# Fitting an antibody to the strands and helix of a bacterial toxin

How can antibody loops hold a surface that mixes backbone hydrogen-bonding groups, greasy side chains and charges? Each calls for different chemistry, and here they lie close together. Our target was a type II toxin-antitoxin RelE/ParE family toxin from Yokenella regensburgei, and our binder was an antibody Fv.

The target sequence: MMKYLSFIETPLFSRDRHSVMEEDEFQELQSYLLEHHEHGYVIAGTGGCQKIRWSRRNVAGKRGGIRVIYYVRLCSEKIYLLMVYPKNVKDDLTEKEKQAIAKVIHTLR

The starting design: VH: QVQLVQSGAEVKKPGSSVKVSCKASGGSFSRYIISWVRQAPGQGLEWMGGIFPNVDGTNYAQKFQGRVTITADESTSTAYMELSSLRSEDTAVYYCAREKLRLNSNRLDYWGRGTLVTVSS VL: DIQMTQSPSTLSASVGDRVTITCRASEGILDQLAWYQQKPGKAPKLLIYKADTLQSGVPSRFSGSRSGTEFTLTISSLQPDDFATYYCQQNLRTPRTFGGGTKVEIK

Co-folded model of the target and the binder:
């Protein structure tokens, strides 16, 4: 039987989530990450952050995919939700953003 | 109107097992942690473990690891706590309580009324 | 395990008094602390979470604060309904751990 992990949102994630997903969909994302977090794409230069693509389900007129940037720290049983954004706004993180994330991740260790 | 309805009081002999149920209503059962907290007579509160039914994920206090099993049945919206190899020290009121998965809103916001388990020799 | 040291264990007070209860965590827990009220024969009731956020339906005379690893529950003007035992609880790490409780009694 697997362990459940707890979620910690950065202020940036919390602010931006409201524009990209509803609370019900966010709960689905959380359940997905509990089961499948190891399948995210590891982002080089961030100290182990991962990215997934999240497609909105069953909503007529949906706007396309969403990107979720997260970091898993199993020893503390946490998933840190760092950033969320639509694909059409941003595709890849800038080097400045990667460096900022790497600093945050270092402080979590 | 979240309600957690627990099974009734039990009297057990040392060495036996007890299984307490906690039926949830008025909310999305599978999207919340059901935690188990006990309280011995005249004593404080002690967290035993919890389950997140959506993914069947569990966490246990190390003190109870190997003696406690927490399960859930989504079809009946019921969580169970089974404690084995009972001792007199396990005499307590056993509560179930609901907890959110997110730390931004983590707390035990709804509690069952408790199930008294008495272990007597 | 994170130890939660709660004080005092017993407190005598009169209606109208300002009551302060403290809880100290053995290590950093951010703001991940909740306060519960428990009356005899009843389950605990959530009062405050995230150190200082009042649960819906809880009277505004209850407040919480944090300074580092020290947390405080304050009842600004004690009412007859407030005579009870109060517990703090950290929810950052497994296992969740509670303070030893503070019994607030009538003077």
């Amino acid at each position: 039987m697997m362990k459940y992990l707890s979620f910690i949102e950065t202020p940036l994630f919390s602010r931006d989530r409201h524009s990209v997903m509803e609370e019900d969909e966010f709960q689905e994302l959380q359940s997905y990450l509990l089961e499948h977090h190891e399948h995210g794409y590891v982002i080089a230069g961030t100290g182990g952050c991962q990215k997934i693509r999240w497609s909105r389900r069953n909503v007529a007129g949906k706007r396309g995919g969403i990107r979720v940037i997260y970091y898993v720290r199993l020893c503390s049983e946490k998933i840190y939700l760092l950033m969320v954004y639509p694909k059409n706004v941003k595709d890849d993180l800038t080097e400045k953003e990667k460096q900022a994330i790497a600093k945050v991740i270092h402080t979590l260790r | 109107q979240v309600q957690l309805v627990q099974s009734g009081a039990e009297v057990k002999k040392p060495g036996s097992s007890v299984k307490v149920s906690c039926k949830a209503s008025g909310g999305s059962f599978s999207r919340y942690i059901i935690s188990w907290v006990r309280q011995a007579p005249g004593q404080g509160l002690e967290w035993m473990g919890g389950i997140f039914p959506n993914v069947d994920g569990t966490n246990y206090a190390q003190k109870f690891q190997g003696r406690v099993t927490i399960t859930a049945d989504e079809s009946t919206s019921t969580a169970y706590m089974e404690l084995s190899s009972l001792r007199s020290e396990d005499t307590a009121v056993y509560y179930c309580a609901r907890e959110k998965l997110r730390l931004n809103s983590n707390r035990l916001d709804y509690w069952g009324r408790g199930t008294l388990v008495t272990v007597s020799s | 395990d994170i130890q939660m040291t709660q004080s005092p264990s017993t407190l005598s007070a009169s209606v109208g008094d300002r009551v302060t209860i403290t809880c100290r965590a053995s290590e950093g827990i951010l703001d991940q602390l909740a306060w519960y009220q428990q009356k005899p024969g009843k389950a605990p009731k959530l009062l405050i979470y995230k150190a200082d956020t009042l649960q819906s339906g809880v009277p505004s005379r209850f407040s919480g604060s944090r300074s580092g690893t020290e947390f405080t529950l304050t009842i600004s003007s004690l009412q007859p309904d407030d005579f009870a035992t109060y517990y703090c609880q950290q929810n950052l790490r497994t296992p969740r751990t509670f303070g030893g409780g503070t019994k607030v009694e009538i003077k």

Numbering runs sequentially along each chain, and residues labelled heavy or light belong to the antibody. All structures and binding effects here were computed, and would need experiments to confirm them.

In the starting model, heavy CDR-H2 lay along the target's N-terminal loop and the helix bearing Ser31 and Leu34. CDR-H3 hydrogen-bonded to the strand at target Phe7, while light CDR-L3 reached target Glu77 and Lys78. Each trial was built on the running best and compared with it.

## 1. Heavy 31, 50 and 106

We began with heavy R31L, G50T and N106I, and the predicted effect was strongly negative. Heavy Arg31 had rested against target Gln27, while heavy Gly50 and Asn106 grazed target Tyr4 and Ser6. The variant could not be placed reliably, so we could not trace the loss to any one edit.

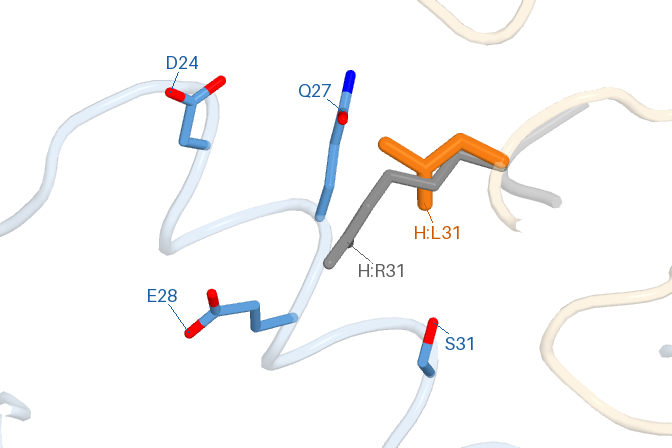
Heavy R31L, overlaid on the earlier pose near target Gln27 and Glu28, with the old side chain gray, the new one orange and target residues blue. Each close-up shows one of several predicted models, with close polar atoms joined by dashes; the text counts only contacts that most of the models share.

## 2. Heavy 102, light 32 and 94

Heavy R102S with light Q32R and T94S left the modelled interaction about unchanged, and the starting design stayed. Heavy Arg102 had formed salt bridges with target Glu9 and Glu23, but also sat near the like-charged Arg17. Serine offered just a hydrogen bond to Glu9. Light Ser94 lost the bond to target Glu77, and light Arg32 only brushed target Ile8. Meanwhile, heavy Arg31 gained a salt bridge to target Glu28, so gains and losses may have cancelled.

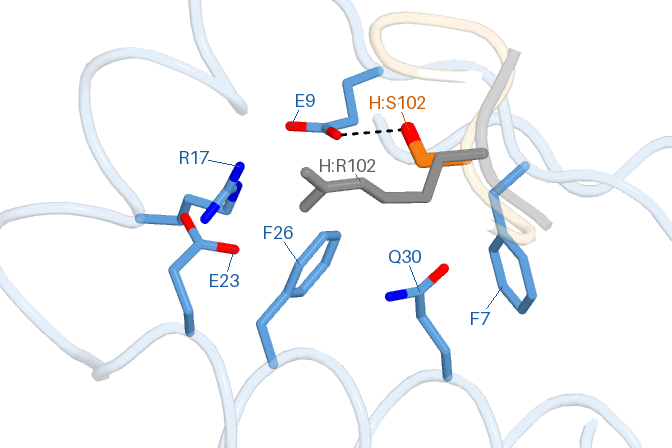
Heavy R102S among target Glu9, Arg17 and Glu23.

## 3. Heavy 56

Heavy D56W was disfavored by the calculation. This CDR-H2 aspartate had only skimmed target Met1 and Met2, and the tryptophan variant gave no dependable pose. Perhaps a large ring fitted poorly here, but the contacts could not tell us.

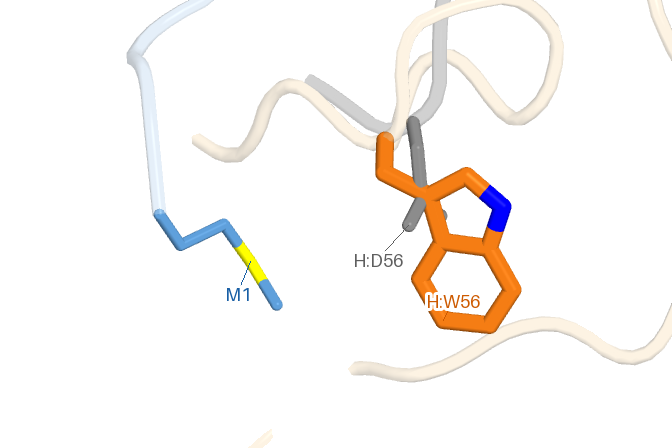
Heavy D56W beside target Met1.

## 4. Heavy 104

With heavy N104Y, the modelled interaction got much weaker. The asparagine in CDR-H3 had lain against target Glu9. No trustworthy pose emerged with tyrosine, which may have been too bulky beside the strand.

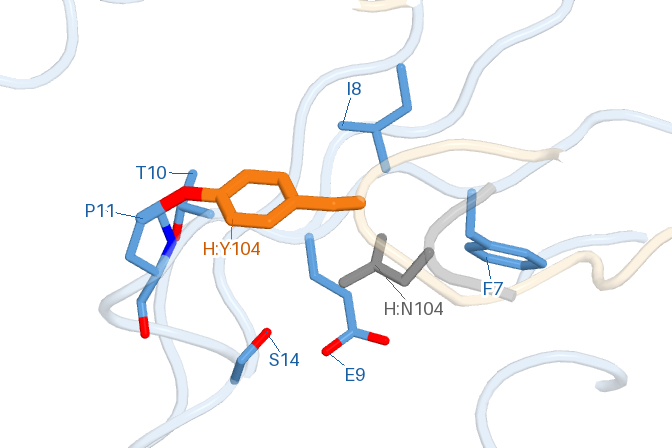
Heavy N104Y near target Phe7, Ile8 and Glu9.

## 5. Heavy 33, 101 and 103

Next came heavy I33V, L101F and L103P, which were expected to help and became the running best. Heavy Val33 kept the contact with target Tyr4, and heavy Phe101 met target Ser6, Phe7 and Leu34. Both old leucines had made backbone hydrogen bonds to target Phe7, a role that passed to heavy Asn104. Heavy Pro103, which has no backbone NH to donate, nestled against target Phe7, Glu9, Phe26 and Gln30.

The loop had apparently resettled between strand and helix, although heavy Arg102 lost its salt bridge to target Glu9. No edit could be credited alone.

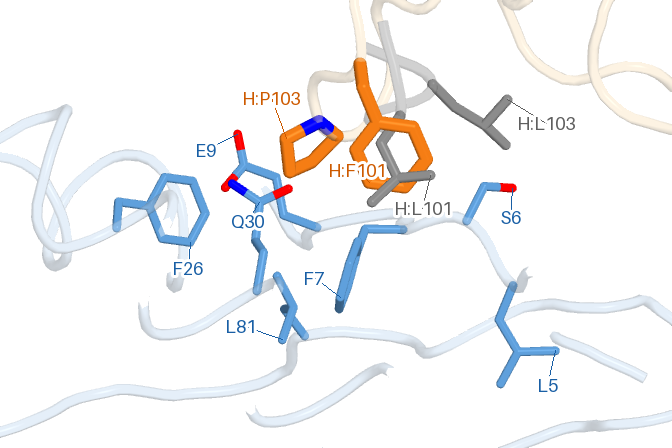
Heavy L101F and L103P near target Phe7, Phe26 and Gln30.

## 6. Heavy 50, 56 and 57

The calculation strongly disfavored heavy G50D, D56L and G57V. All three original residues had lightly touched the target's N-terminal loop, and the variant's placement was uncertain. Glycine permits close approach and unusual backbone angles, so replacing two may have distorted CDR-H2.

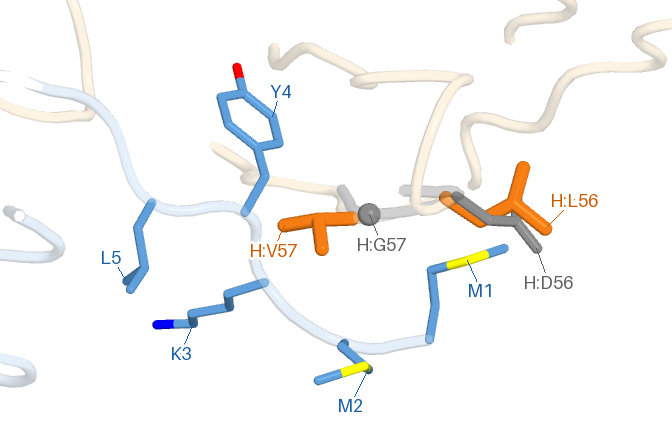
Heavy G57V and D56L, overlaid on the earlier pose along target Met1 to Leu5.

## 7. Heavy 57 and 106, light 92

Heavy G57I and N106T, together with light L92Q, were expected to hurt considerably. Heavy Ile57 pressed against target Met2, Lys3 and Tyr4, but neighboring heavy Thr58 lost its backbone hydrogen bond to Met2. Heavy Thr106 remained marginal, and light Gln92 kept the backbone bond to target Lys78 while losing contact with Ile8. Added bulk may have displaced a more useful backbone pairing.

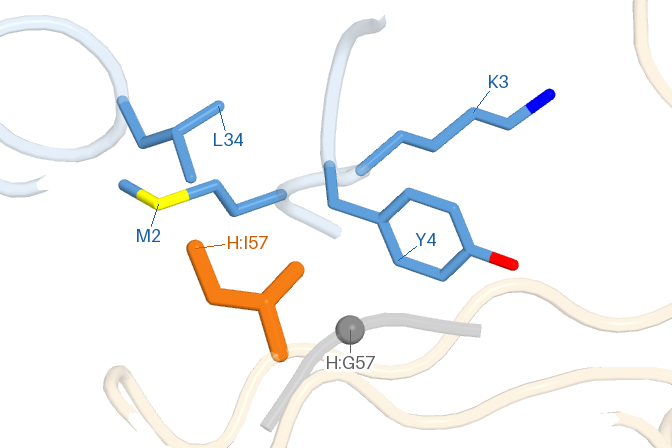
Heavy G57I beside target Met2, Lys3 and Tyr4.

## 8. Heavy 52

For heavy F52L, the predicted effect was positive, and it joined the running best. Phenylalanine had touched target Tyr4 and Leu34, whereas leucine kept only Tyr4. Heavy Thr58 also lost contact with target Met1. These losses did not explain the gain, though a smaller hydrophobic side chain may have fitted more comfortably.

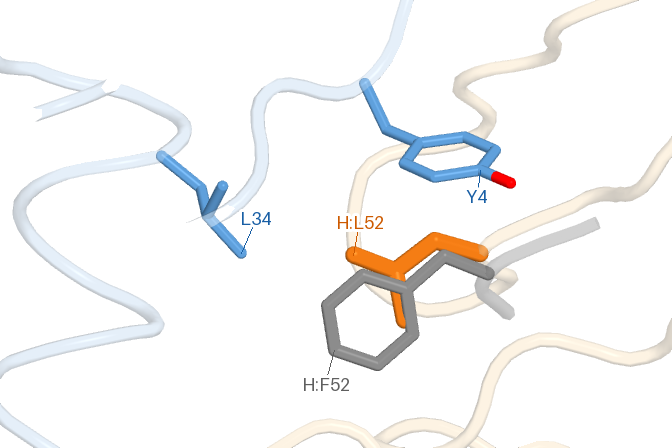
Heavy L52 replacing phenylalanine (F52L) near target Tyr4 and Leu34.

## 9. Heavy 54, 59 and 106

The modelled interaction weakened sharply with heavy N54K, N59Y and N106F. Heavy Asn54 had hydrogen-bonded to target Ser31, and heavy Asn59 to the backbone of target Tyr4, while heavy Asn106 was peripheral. Without a credible pose, losing the Asn59 bond was only one possible cause.

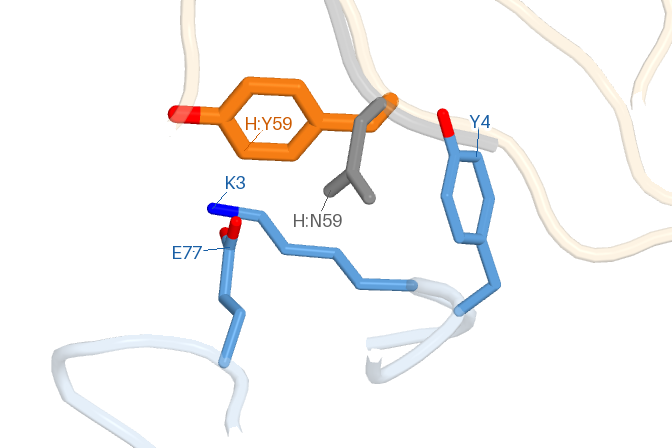
Heavy N59Y, overlaid on the earlier pose near target Lys3, Tyr4 and Glu77.

## 10. Heavy 54, 57 and 102

Heavy N54L, G57I and R102V had a negative predicted effect. Heavy Leu54 touched target Ser31 without the hydrogen bond, and heavy Val102 gave up the salt bridge to target Glu23. As in trial 7, isoleucine at heavy 57 coincided with losing the backbone bond between heavy Thr58 and target Met2. The repetition suggested a problem, without isolating it.

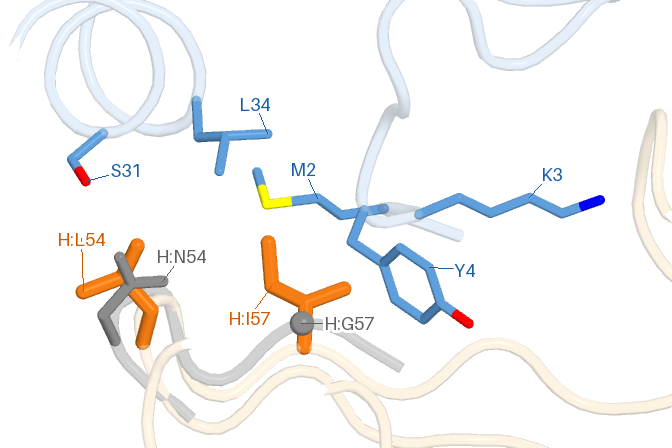
Heavy G57I and N54L near target Met2, Tyr4, Ser31 and Leu34.

## 11. Heavy 104

Heavy N104G was strongly disfavored by the calculation. By now, the asparagine lay against target Ile8 and hydrogen-bonded to the backbone of Glu9. Glycine only skimmed that strand, and heavy Asn54 also lost its bond to target Ser31. In this setting, nothing seemed to replace the asparagine's hold.

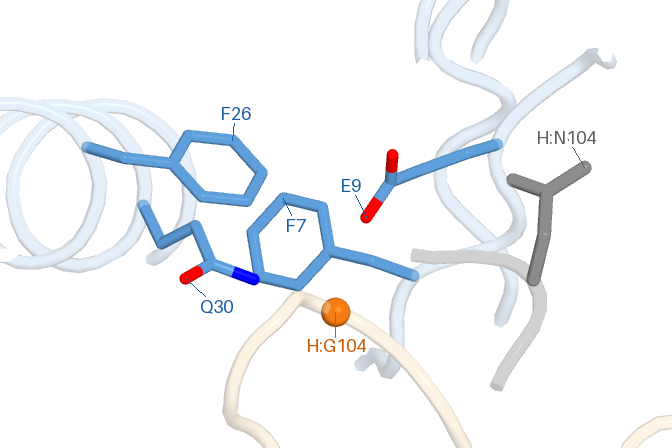
Heavy N104G near target Phe7 and Glu9, with the earlier binder overlaid on the new pose.

## 12. Heavy 54

On its own, heavy N54F was expected to hurt. The ring lay against target Ser31 and Glu35, replacing the asparagine's hydrogen bond, while heavy Val55 lost contact with Glu35. Here the added surface apparently did not repay those losses, even though heavy Arg31 picked up a bond to Ser31.

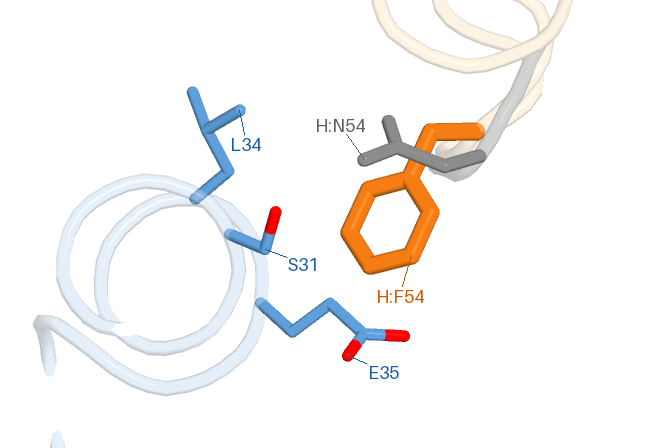
Heavy N54F beside target Ser31, Leu34 and Glu35.

## 13. Heavy 104

Heavy N104Y, now tried on the newer running best, made the modelled interaction far weaker. Tyrosine reached target Ile8, Glu9 and Ser14 but lacked the hydrogen bond to the Glu9 backbone. Heavy Pro103 also lost contact with target Phe7 and Glu9. Together with trial 4, this suggested that a ring here disturbed the loop's fit against the strand.

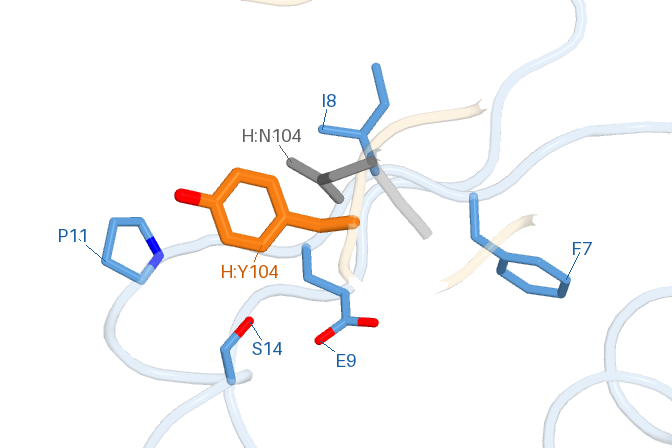
Heavy N104Y near target Ile8, Glu9 and Ser14.

## 14. Heavy 33, 101 and 103

For heavy V33S, F101Y and P103N, the predicted effect was large and negative. The original side chains had covered target Tyr4, Phe7 and Phe26 between them. All the replacements were more polar, plausibly a poor match for those aromatic rings, but the pose was too uncertain to check.

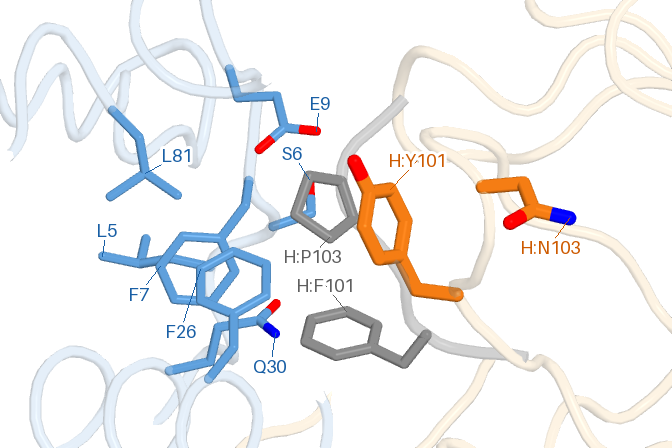
Heavy F101Y and P103N, overlaid on the earlier pose near target Phe7, Phe26 and Gln30.

## 15. Heavy 31, 54 and 104

Heavy R31K, N54F and N104G together were favored by the calculation and became the running best. Heavy Lys31 touched target Ser31, where arginine had touched Gln27. Heavy Phe54 spread across target Ser31, Leu34 and Glu35. Heavy Gly104 gave up the asparagine's contacts but paired its backbone with target Phe7, while heavy Phe101 and Pro103 engaged target Gln27.

Remember that N54F and N104G had each been disfavored alone. The combination apparently allowed a different seating of the loops, and since R31K was never isolated, its share remained unknown.

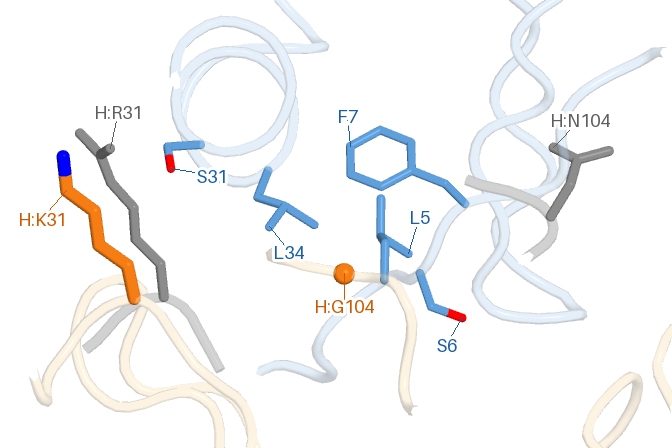
Heavy N104G and R31K near target Phe7 and Ser31, with the earlier binder overlaid on the new pose.

## 16. Heavy 56 and 101, light 92

With heavy D56Q, heavy F101P and light L92I, the modelled interaction got weaker. Heavy 56 and light 92 made only glancing contacts before and after. Heavy Pro101 lost the backbone hydrogen bond to target Gln27, and heavy Leu52 slipped off target Leu34. Proline's constrained backbone may have been responsible.

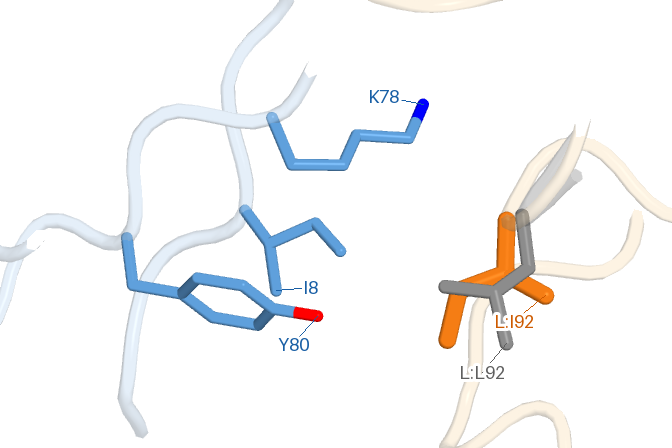
Light L92I near target Ile8, Lys78 and Tyr80.

## What this target asked of a binder

The overall best came from trial 15. It carried heavy R31K, I33V, F52L, N54F, L101F, L103P and N104G, and was predicted to bind far better than the start, with a confidently modelled interface.

The final design: VH: QVQLVQSGAEVKKPGSSVKVSCKASGGSFSKYVISWVRQAPGQGLEWMGGILPFVDGTNYAQKFQGRVTITADESTSTAYMELSSLRSEDTAVYYCAREKFRPGSNRLDYWGRGTLVTVSS VL: DIQMTQSPSTLSASVGDRVTITCRASEGILDQLAWYQQKPGKAPKLLIYKADTLQSGVPSRFSGSRSGTEFTLTISSLQPDDFATYYCQQNLRTPRTFGGGTKVEIK

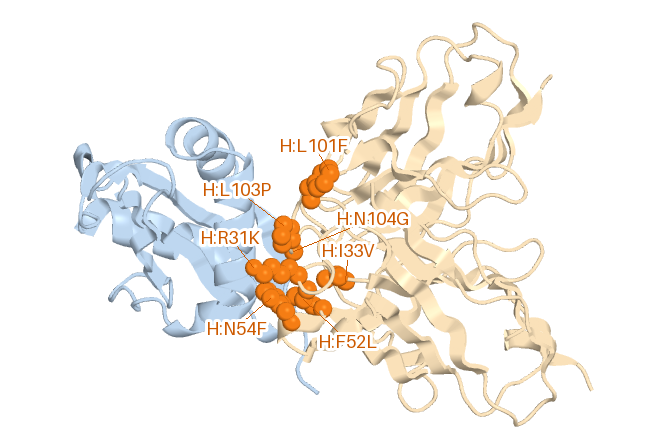
The final complex, with the target pale blue, the binder pale orange and side chains differing from the start as orange spheres.

The predictions favored modest hydrophobic side chains at heavy 33 and 52 against target Tyr4, with Leu52 also reaching Leu34. Along the target's N-terminal loop, they favored keeping heavy Gly57, Thr58 and Asn59, with hydrogen bonds from the latter two to the Met2 and Tyr4 backbones.

In CDR-H3, the favored arrangement had heavy Phe101 and Pro103 at target Gln27, and heavy Gly104 paired with target Phe7. That glycine and the ring of heavy Phe54 were favored only in combination, alongside heavy Lys31. Heavy Arg102 supplied a salt bridge to target Glu9, though trial 2 suggested it was replaceable. Light Leu30 and Gln32 covered target Ile8, while light Asn91 and Thr94 hydrogen-bonded to target Lys78 and Glu77.

The calculations argued against tryptophan at heavy 56 and tyrosine at heavy 104. Less directly, they argued against filling the glycine positions at heavy 50 and 57, or making heavy 33, 101 and 103 more polar together. Above all, they favored judging each side chain with its neighbors, since the same edit could fare differently in different company.